Scientist: The target is a bacterial flavin reductase, with this sequence: MDRSALRSITYGLYVITVKAGSHQNGQIANTVFQVSSEPPIIAVGINRQNYSYGLIRESKNFVISVLSKEAPLSLVGLFGFKSGRDVDKLGQVKYEVTSKGIPYLIENSLAYFELEVLKEIEVSTHNIFIGRLTDAVVLKKGEPMTYAYYHQLKNGTTPKTAPTFVKEMEV

The starting minibinder is: GIREKLIEILKELLEEQKIVREKIIELEEIVFANGEENGDVPSSPESDMVAELLEIHDELSEQIEIVIKLIEENQ

The two are predicted to dock like this:
């Protein structure tokens, strides 16, 4: 078995936000896909150890923000590598709330989806939340952040101009 | 001249950013050794360091943009 083949799976990169009572959180997720178009159904895989897991189960509602390709890496750091049990992540970004009071990102977000949980499926360490789309809003035009592009940024193979620009200036 | 000094500063910033990226990659391999990449990971020294290095990478990107603009303005 060659586990490196799993890297050929393509993903977007999103922020999941949720509120239950007085508690709220946001987390990075790449395990997001649309299952059906009518009705619009979206699936999300969430590790049961994540703070958001319990909040989603309690509230039965959550939001998915589609990150812009221009999102800073610190945003991924905040929502992906820190625990919402320890840090108020949403207090460090500009957000507004849906009519149900669920946070959604304003900056670095192209669109958001508001979802109502229909069911969950327990799979190994994760649950798959099956959500019905209850609202969808386009915030701005742009190219979405992808998991592949995020890794390209960390390898120094983007934007094109930075390394070449320096070489041309040296001459 | 000023332009030549700005280019040297730019080269130093780009080298610092490269080192930061290499460390991020190394640490993420530790954090995601089990192949789980779902955000909101439990706190660990490695996870906390990745978050800090991503912030430093962004700060370096801002400094790099400023220096490039200054180089262009000092033709």
């Amino acid at each position: 078995m060659d586990r490196s083949a799993l890297r050929s799976i393509t993903y977007g990169l999103y922020v999941i936000t949720v509120k239950a009572g007085s508690h709220q959180n946001g987390q990075i997720a790449n395990t997001v896909f649309q299952v059906s178009s009518e009705p619009p159904i979206i699936a999300v895989g969430i590790n049961r150890q994540n703070y958001s897991y319990g909040l989603i189960r309690e509230s039965k509602n959550f939001v998915i923000s589609v990150l812009s390709k221009e999102a800073p890496l610190s945003l991924v750091g905040l929502f992906g590598f820190k625990s919402g049990r320890d840090v108020d992540k949403l207090g460090q970004v500009k957000y507004e709330v849906t009519s149900k009071g669920i946070p959604y990102l304003i900056e670095n977000s192209l669109a958001y989806f508001e979802l109502e949980v229909l069911k969950e499926i327990e799979v190994s360490t994760h649950n798959i939340f099956i959500g019905r789309l209850t609202d969808a809003v386009v915030l701005k035009k742009g190219e979405p952040m992808t998991y592949a592009y995020y890794h390209q940024l960390k390898n120094g193979t983007t934007p094109k101009t930075a390394p070449t620009f320096v070489k041309e200036m040296e001459v | 001249g000023i332009r030549e000094k700005l280019i040297e500063i730019l080269k130093e910033l780009l080298e610092e950013q490269k080192i930061v990226r290499e460390k991020i990659i190394e640490l993420e391999e530790i954090v995601f050794a089990n192949g789980e990449e779902n955000g909101d990971v439990p706190s660990s020294p490695e996870s906390d360091m990745v978050a800090e290095l991503l912030e430093i990478h962004d700060e370096l990107s801002e400094q790099i943009e400023i220096v490039i603009k200054l180089i262009e303005e000092n033709q």

Colleague: All the structures and binding effects we discuss are computed predictions, not laboratory measurements.

Scientist: What is the predicted binding consequence of the first mutation, Ala51Thr?

Colleague: Reduced binding. On the binder's second helix, alanine and threonine both rest against target Gly77 and Lys82. The contacts don't explain the loss, though a branched side chain may fit less comfortably so close to the target's backbone. Alanine stays.

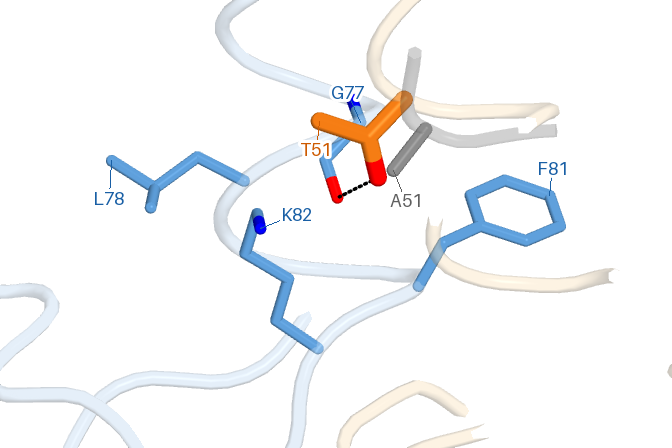
Ala51Thr beside target Gly77, Phe81 and Lys82, with the old side chain gray, the new one orange and target residues blue. In every panel, a dashed line is a polar contact in that particular model; the text counts only contacts that most of the models share.

Scientist: How does predicted affinity respond to Gly39Phe?

Colleague: It rises. In the loop between the binder's helices, glycine offered only a backbone hydrogen bond to target Asn50. The pose shifts, and phenylalanine nestles among target Leu13, Ile28, Asn30, Val76, Phe81, Tyr147 and Tyr150, its backbone bonding to Asn30. Burying a ring in this largely hydrophobic pocket probably drives the gain. Binder Glu37 also picks up a salt bridge to target Arg7. This becomes the parent sequence.

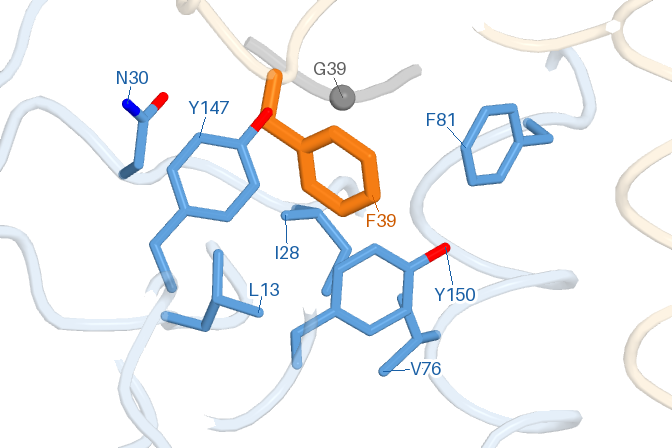
Gly39Phe among target Ile28, Phe81, Tyr147 and Tyr150, with the old binder laid onto the new pose.

Scientist: Could Phe39Gly/Ser43Asp give the binder a tighter hold?

Colleague: No, the predicted hold is far looser. Glycine only grazes the target, vacating the pocket. Further along the loop, Ser43 lay against target Ser83, whereas aspartate puts a negative charge near target Asp86. Lost burial and repulsion may both contribute. The parent sequence stands.

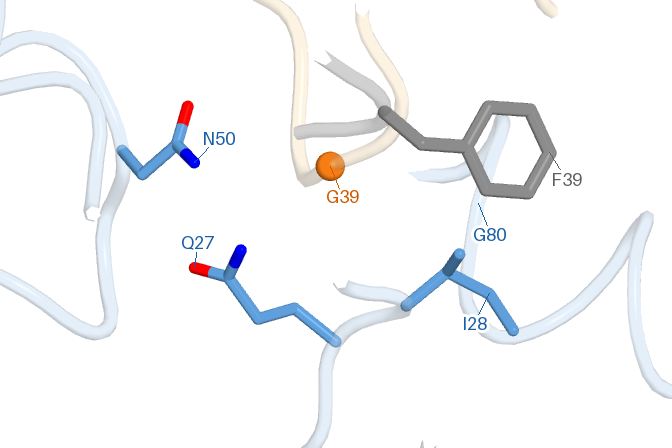
Phe39Gly near target Gln27, Ile28, Asn50 and Gly80, with the old binder laid onto the new pose.

Scientist: Is Glu28Leu/Asn38Tyr neutral for binding?

Colleague: No, it's predicted to be detrimental. Glu28, on the binder's first helix, hydrogen-bonds to target Tyr150 and forms a salt bridge with Lys154. Leucine still touches target Phe81 and Lys154 but can make neither polar link. In the loop, tyrosine gives up Asn38's hydrogen bond to target His126 and finds no lasting partner. Either could be responsible, and both are dropped.

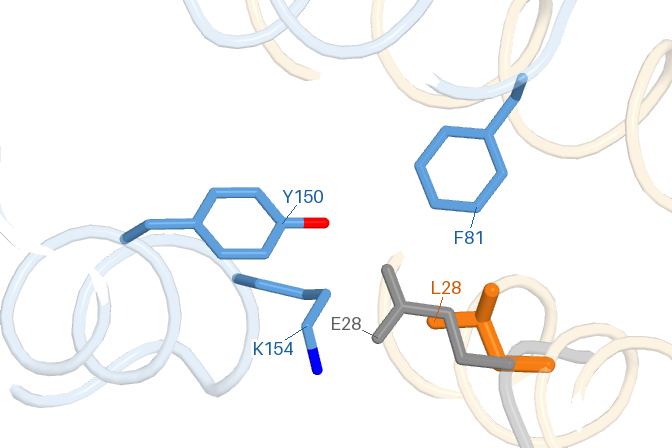
Glu28Leu beside target Phe81, Tyr150 and Lys154.

Scientist: What does Asn38Leu alone mean for binding?

Colleague: Predicted binding is essentially unaltered. The bond to target His126 goes again, and leucine only brushes that residue, Tyr11, Asn30 and Thr31. The bond thus seems dispensable, which casts some suspicion on Glu28Leu in the previous round. The parent sequence keeps asparagine.

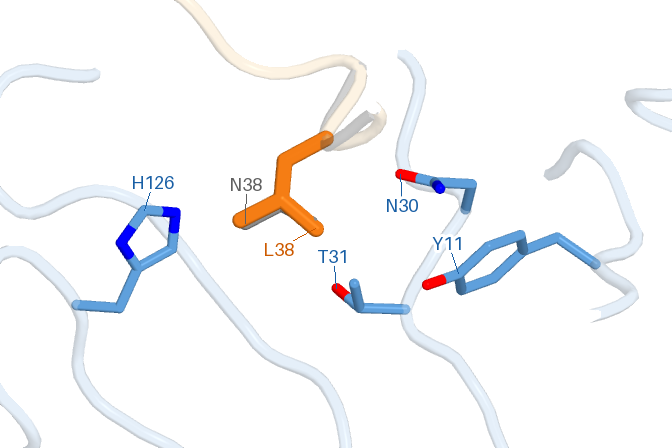
Asn38Leu near target Tyr11, Asn30, Thr31 and His126.

Scientist: Describe the change in predicted affinity with Ser47Met/His57Leu.

Colleague: It falls. Both sit on the binder's second helix. Ser47 hydrogen-bonds to the backbone of target Phe81, while methionine touches that residue without the bond. Leucine at 57 meets target Leu73, just as histidine did. Losing the serine hydroxyl is a plausible cause, but it isn't tested separately. Neither is kept.

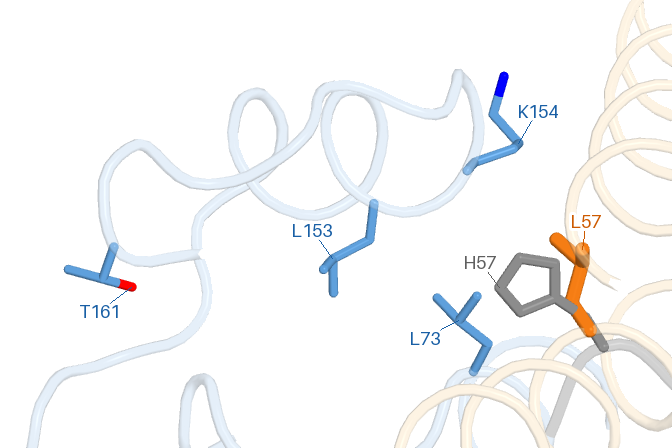
His57Leu near target Leu73, Leu153, Lys154 and Thr161.

Scientist: Might Arg21Ser/Glu36Tyr tighten the hold?

Colleague: No, the modelled hold stays similar. Arg21, on the first helix, lies against target Lys154 and Gly156. Serine instead bonds to the Lys154 backbone and touches Asn155, perhaps an even trade. At loop position 36, neither glutamate nor tyrosine engages the target consistently. The parent sequence is unchanged.

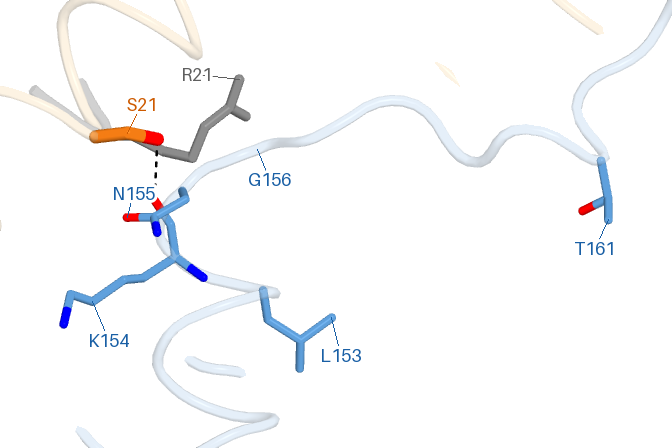
Arg21Ser beside target Lys154, Asn155 and Gly156.

Scientist: Would you call Glu37Leu/Asp58Gln a neutral change?

Colleague: No, it's detrimental in the predictions. Leucine in the loop loses Glu37's salt bridge to target Arg7 and its backbone bond to Asn30. On the second helix, Asp58 bonds to the backbones of target Leu73 and Ser74 and to the Ser74 side chain, as suits a short carboxylate at the start of a helix. Glutamine retains only the Leu73 bond. Both losses could matter, and the pair is set aside.

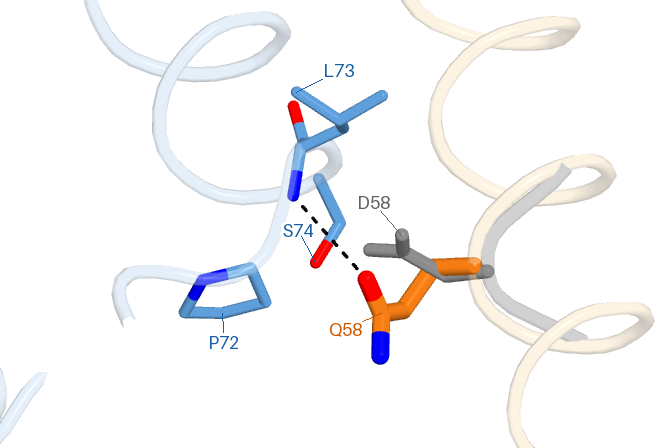
Asp58Gln beside target Pro72, Leu73 and Ser74.

Scientist: Sum up the effect of Phe32Asp/Asp40Thr.

Colleague: Reduced binding is expected. Both are in the binder's loop. Phe32 leans on target Phe81, a nonpolar contact that aspartate doesn't replace. Threonine at 40 keeps a backbone bond to target Asn50 but loses Asp40's bonds to His126 and the Asn47 backbone. The blame can't be divided, and neither goes forward.

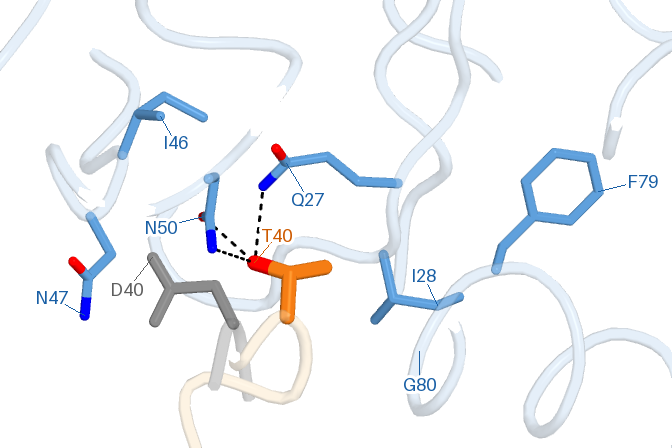
Asp40Thr near target Gln27, Ile28, Asn47 and Asn50.

Scientist: Where does Ile24Met/Glu28Asp take predicted affinity?

Colleague: Down. On the first helix, residue 24 only skims target Lys154 in either form. Aspartate at 28 preserves the salt bridge to Lys154 but loses the Tyr150 hydrogen bond and the snug fit against Phe81 and Lys154. Together with the leucine result, this suggests that glutamate's reach matters as well as charge, though neither mutation comes alone. The parent sequence stays.

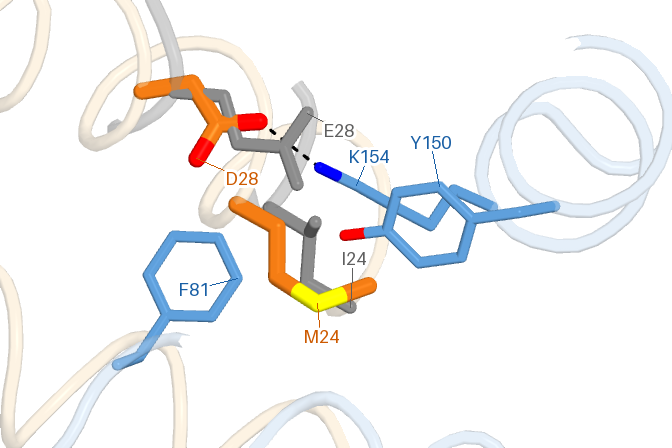
Glu28Asp and Ile24Met near target Phe81, Tyr150 and Lys154.

Scientist: Could Arg21Ser by itself give a firmer grip?

Colleague: No, the predicted grip is much the same. Serine again swaps arginine's contacts for a bond to the target's Lys154 backbone and a touch on Asn155. The long, charged side chain appears unnecessary, but with nothing gained, arginine remains.

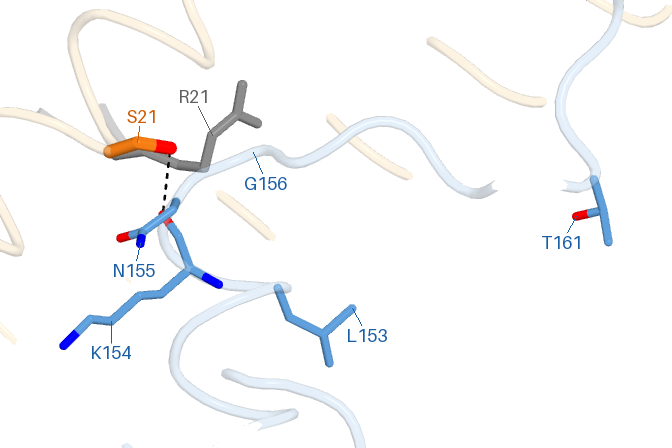
Arg21Ser near target Leu153, Lys154, Asn155 and Gly156.

Scientist: Is Glu36Tyr/Asn38Leu neutral as far as binding goes?

Colleague: No, it's predicted to be beneficial. Where Glu36 had no stable partner, tyrosine now rests against target Arg7. Residue 38 gives up its bond to target His126, and the backbones of both new residues bond to target Tyr147. Nearby, binder Glu37 switches its salt bridge from target Arg7 to Arg3, and Asp40 bonds to target Asn47, although Phe39 loses touch with target Leu13 and Tyr150.

Neither mutation helped in its earlier round, so they may work together to reseat the loop. Both join the parent sequence.

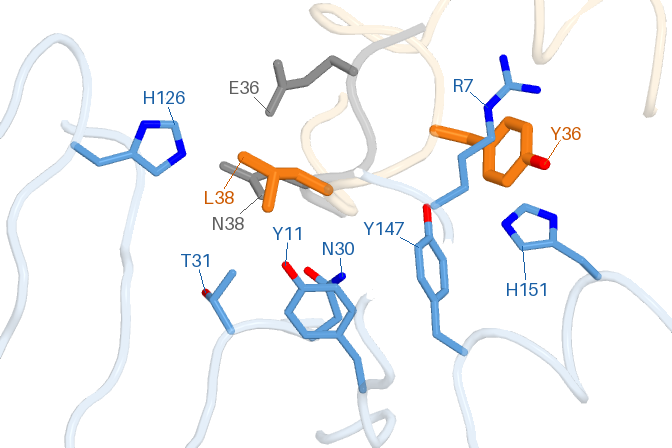
Asn38Leu and Glu36Tyr near target Arg7, Asn30, His126 and Tyr147.

Scientist: What is the binding consequence of Asp48Glu?

Colleague: Little change is predicted. On the second helix, aspartate hardly reaches target Phe81 and Lys82. The longer glutamate lies against Lys82 without forming a salt bridge, and that extra touch seems worth little. Aspartate stays.

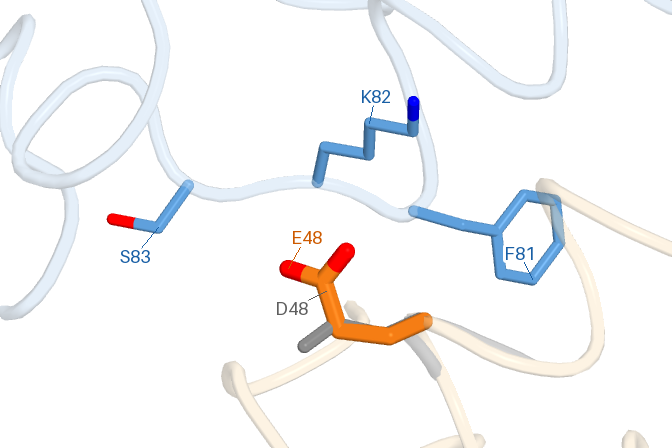
Asp48Glu beside target Phe81, Lys82 and Ser83.

Scientist: And what happens to predicted affinity with Ile7Tyr/Ile25Arg?

Colleague: It holds steady. Both are on the first helix. Tyrosine keeps Ile7's contact with target Met169 and adds Phe165. Arginine exchanges Ile25's contacts with target Lys154 and Asn155 for a hydrogen bond to Asn155. These sites may be tolerant, or the effects may cancel. Neither is adopted.

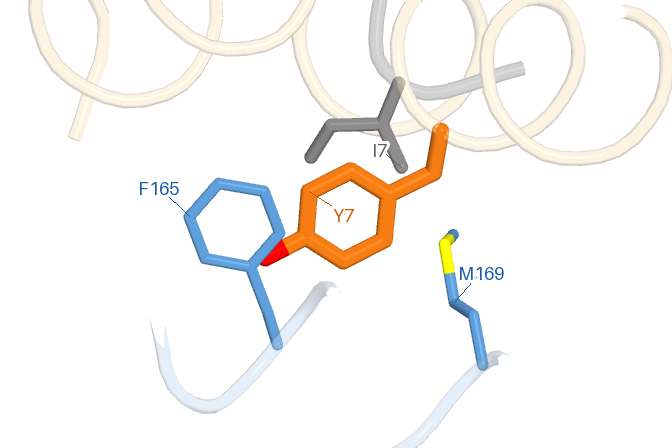
Ile7Tyr beside target Phe165 and Met169.

Scientist: Could Leu54Phe/His57Tyr strengthen the hold?

Colleague: No, the computed hold is similar. On the second helix, phenylalanine extends Leu54's contacts with target Leu73 and Phe81 to Gly77, Tyr150 and Lys154. Tyrosine at 57 meets Leu73 as histidine did. Meanwhile binder Ile25 and Glu55 lose their contacts with target Lys154 and Ser74 respectively, which may offset the added surface. The parent sequence is retained.

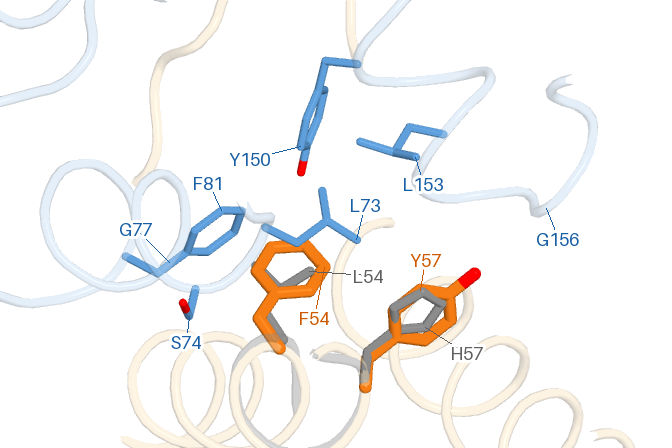
Leu54Phe and His57Tyr near target Leu73, Gly77, Phe81 and Tyr150.

Scientist: Which design comes out best overall?

Colleague: The one carrying Glu36Tyr/Asn38Leu/Gly39Phe. It is predicted to bind far better than the starting design, with a confidently modelled interface. Its sequence is: GIREKLIEILKELLEEQKIVREKIIELEEIVFANGYELFDVPSSPESDMVAELLEIHDELSEQIEIVIKLIEENQ

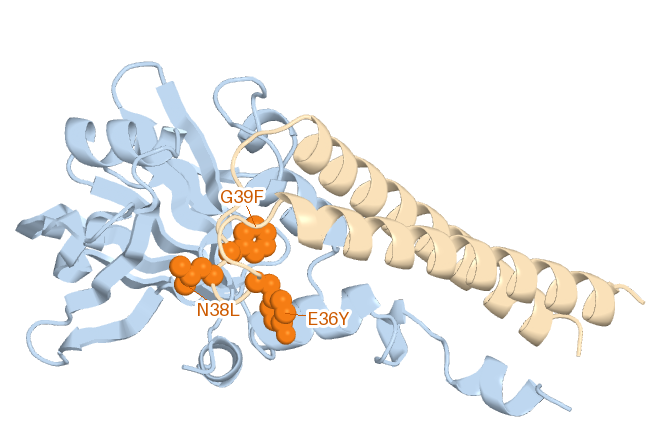
The whole final complex, with the target pale blue, the binder pale orange and side chains that differ from the start as orange spheres.

Scientist: So what does this target want from a binder?

Colleague: The predictions favor a loop that places an aromatic ring, binder Phe39, among target Ile28, Val76, Phe81 and Tyr147. They favor Tyr36 and Leu38 as a pair beside it, with their backbones bonded to target Tyr147. Target Phe81 is a hub, surrounded also by the binder's nonpolar Val31, Phe32, Val41, Val50 and Leu54.

Several polar binder residues look worth keeping, although the evidence comes from paired mutations. Glu28 reaches target Tyr150 and Lys154, Glu37 pairs with a target arginine, and Asp40 bonds to target Asn47. Ser47 offers a small hydroxyl to the target's Phe81 backbone, and Asp58 a short carboxylate to target Leu73 and Ser74.

Binder positions 21 and 48 tolerate the replacements tried, and extra bulk at 7, 54 and 57 brings no clear gain in the pairs tested. The predictions argue against threonine in place of Ala51 and against emptying the pocket that Phe39 fills. More tentatively, they disfavor shortening Glu28, trading those polar anchors for hydrophobic side chains, and putting a negative charge at binder position 32 or next to target Asp86.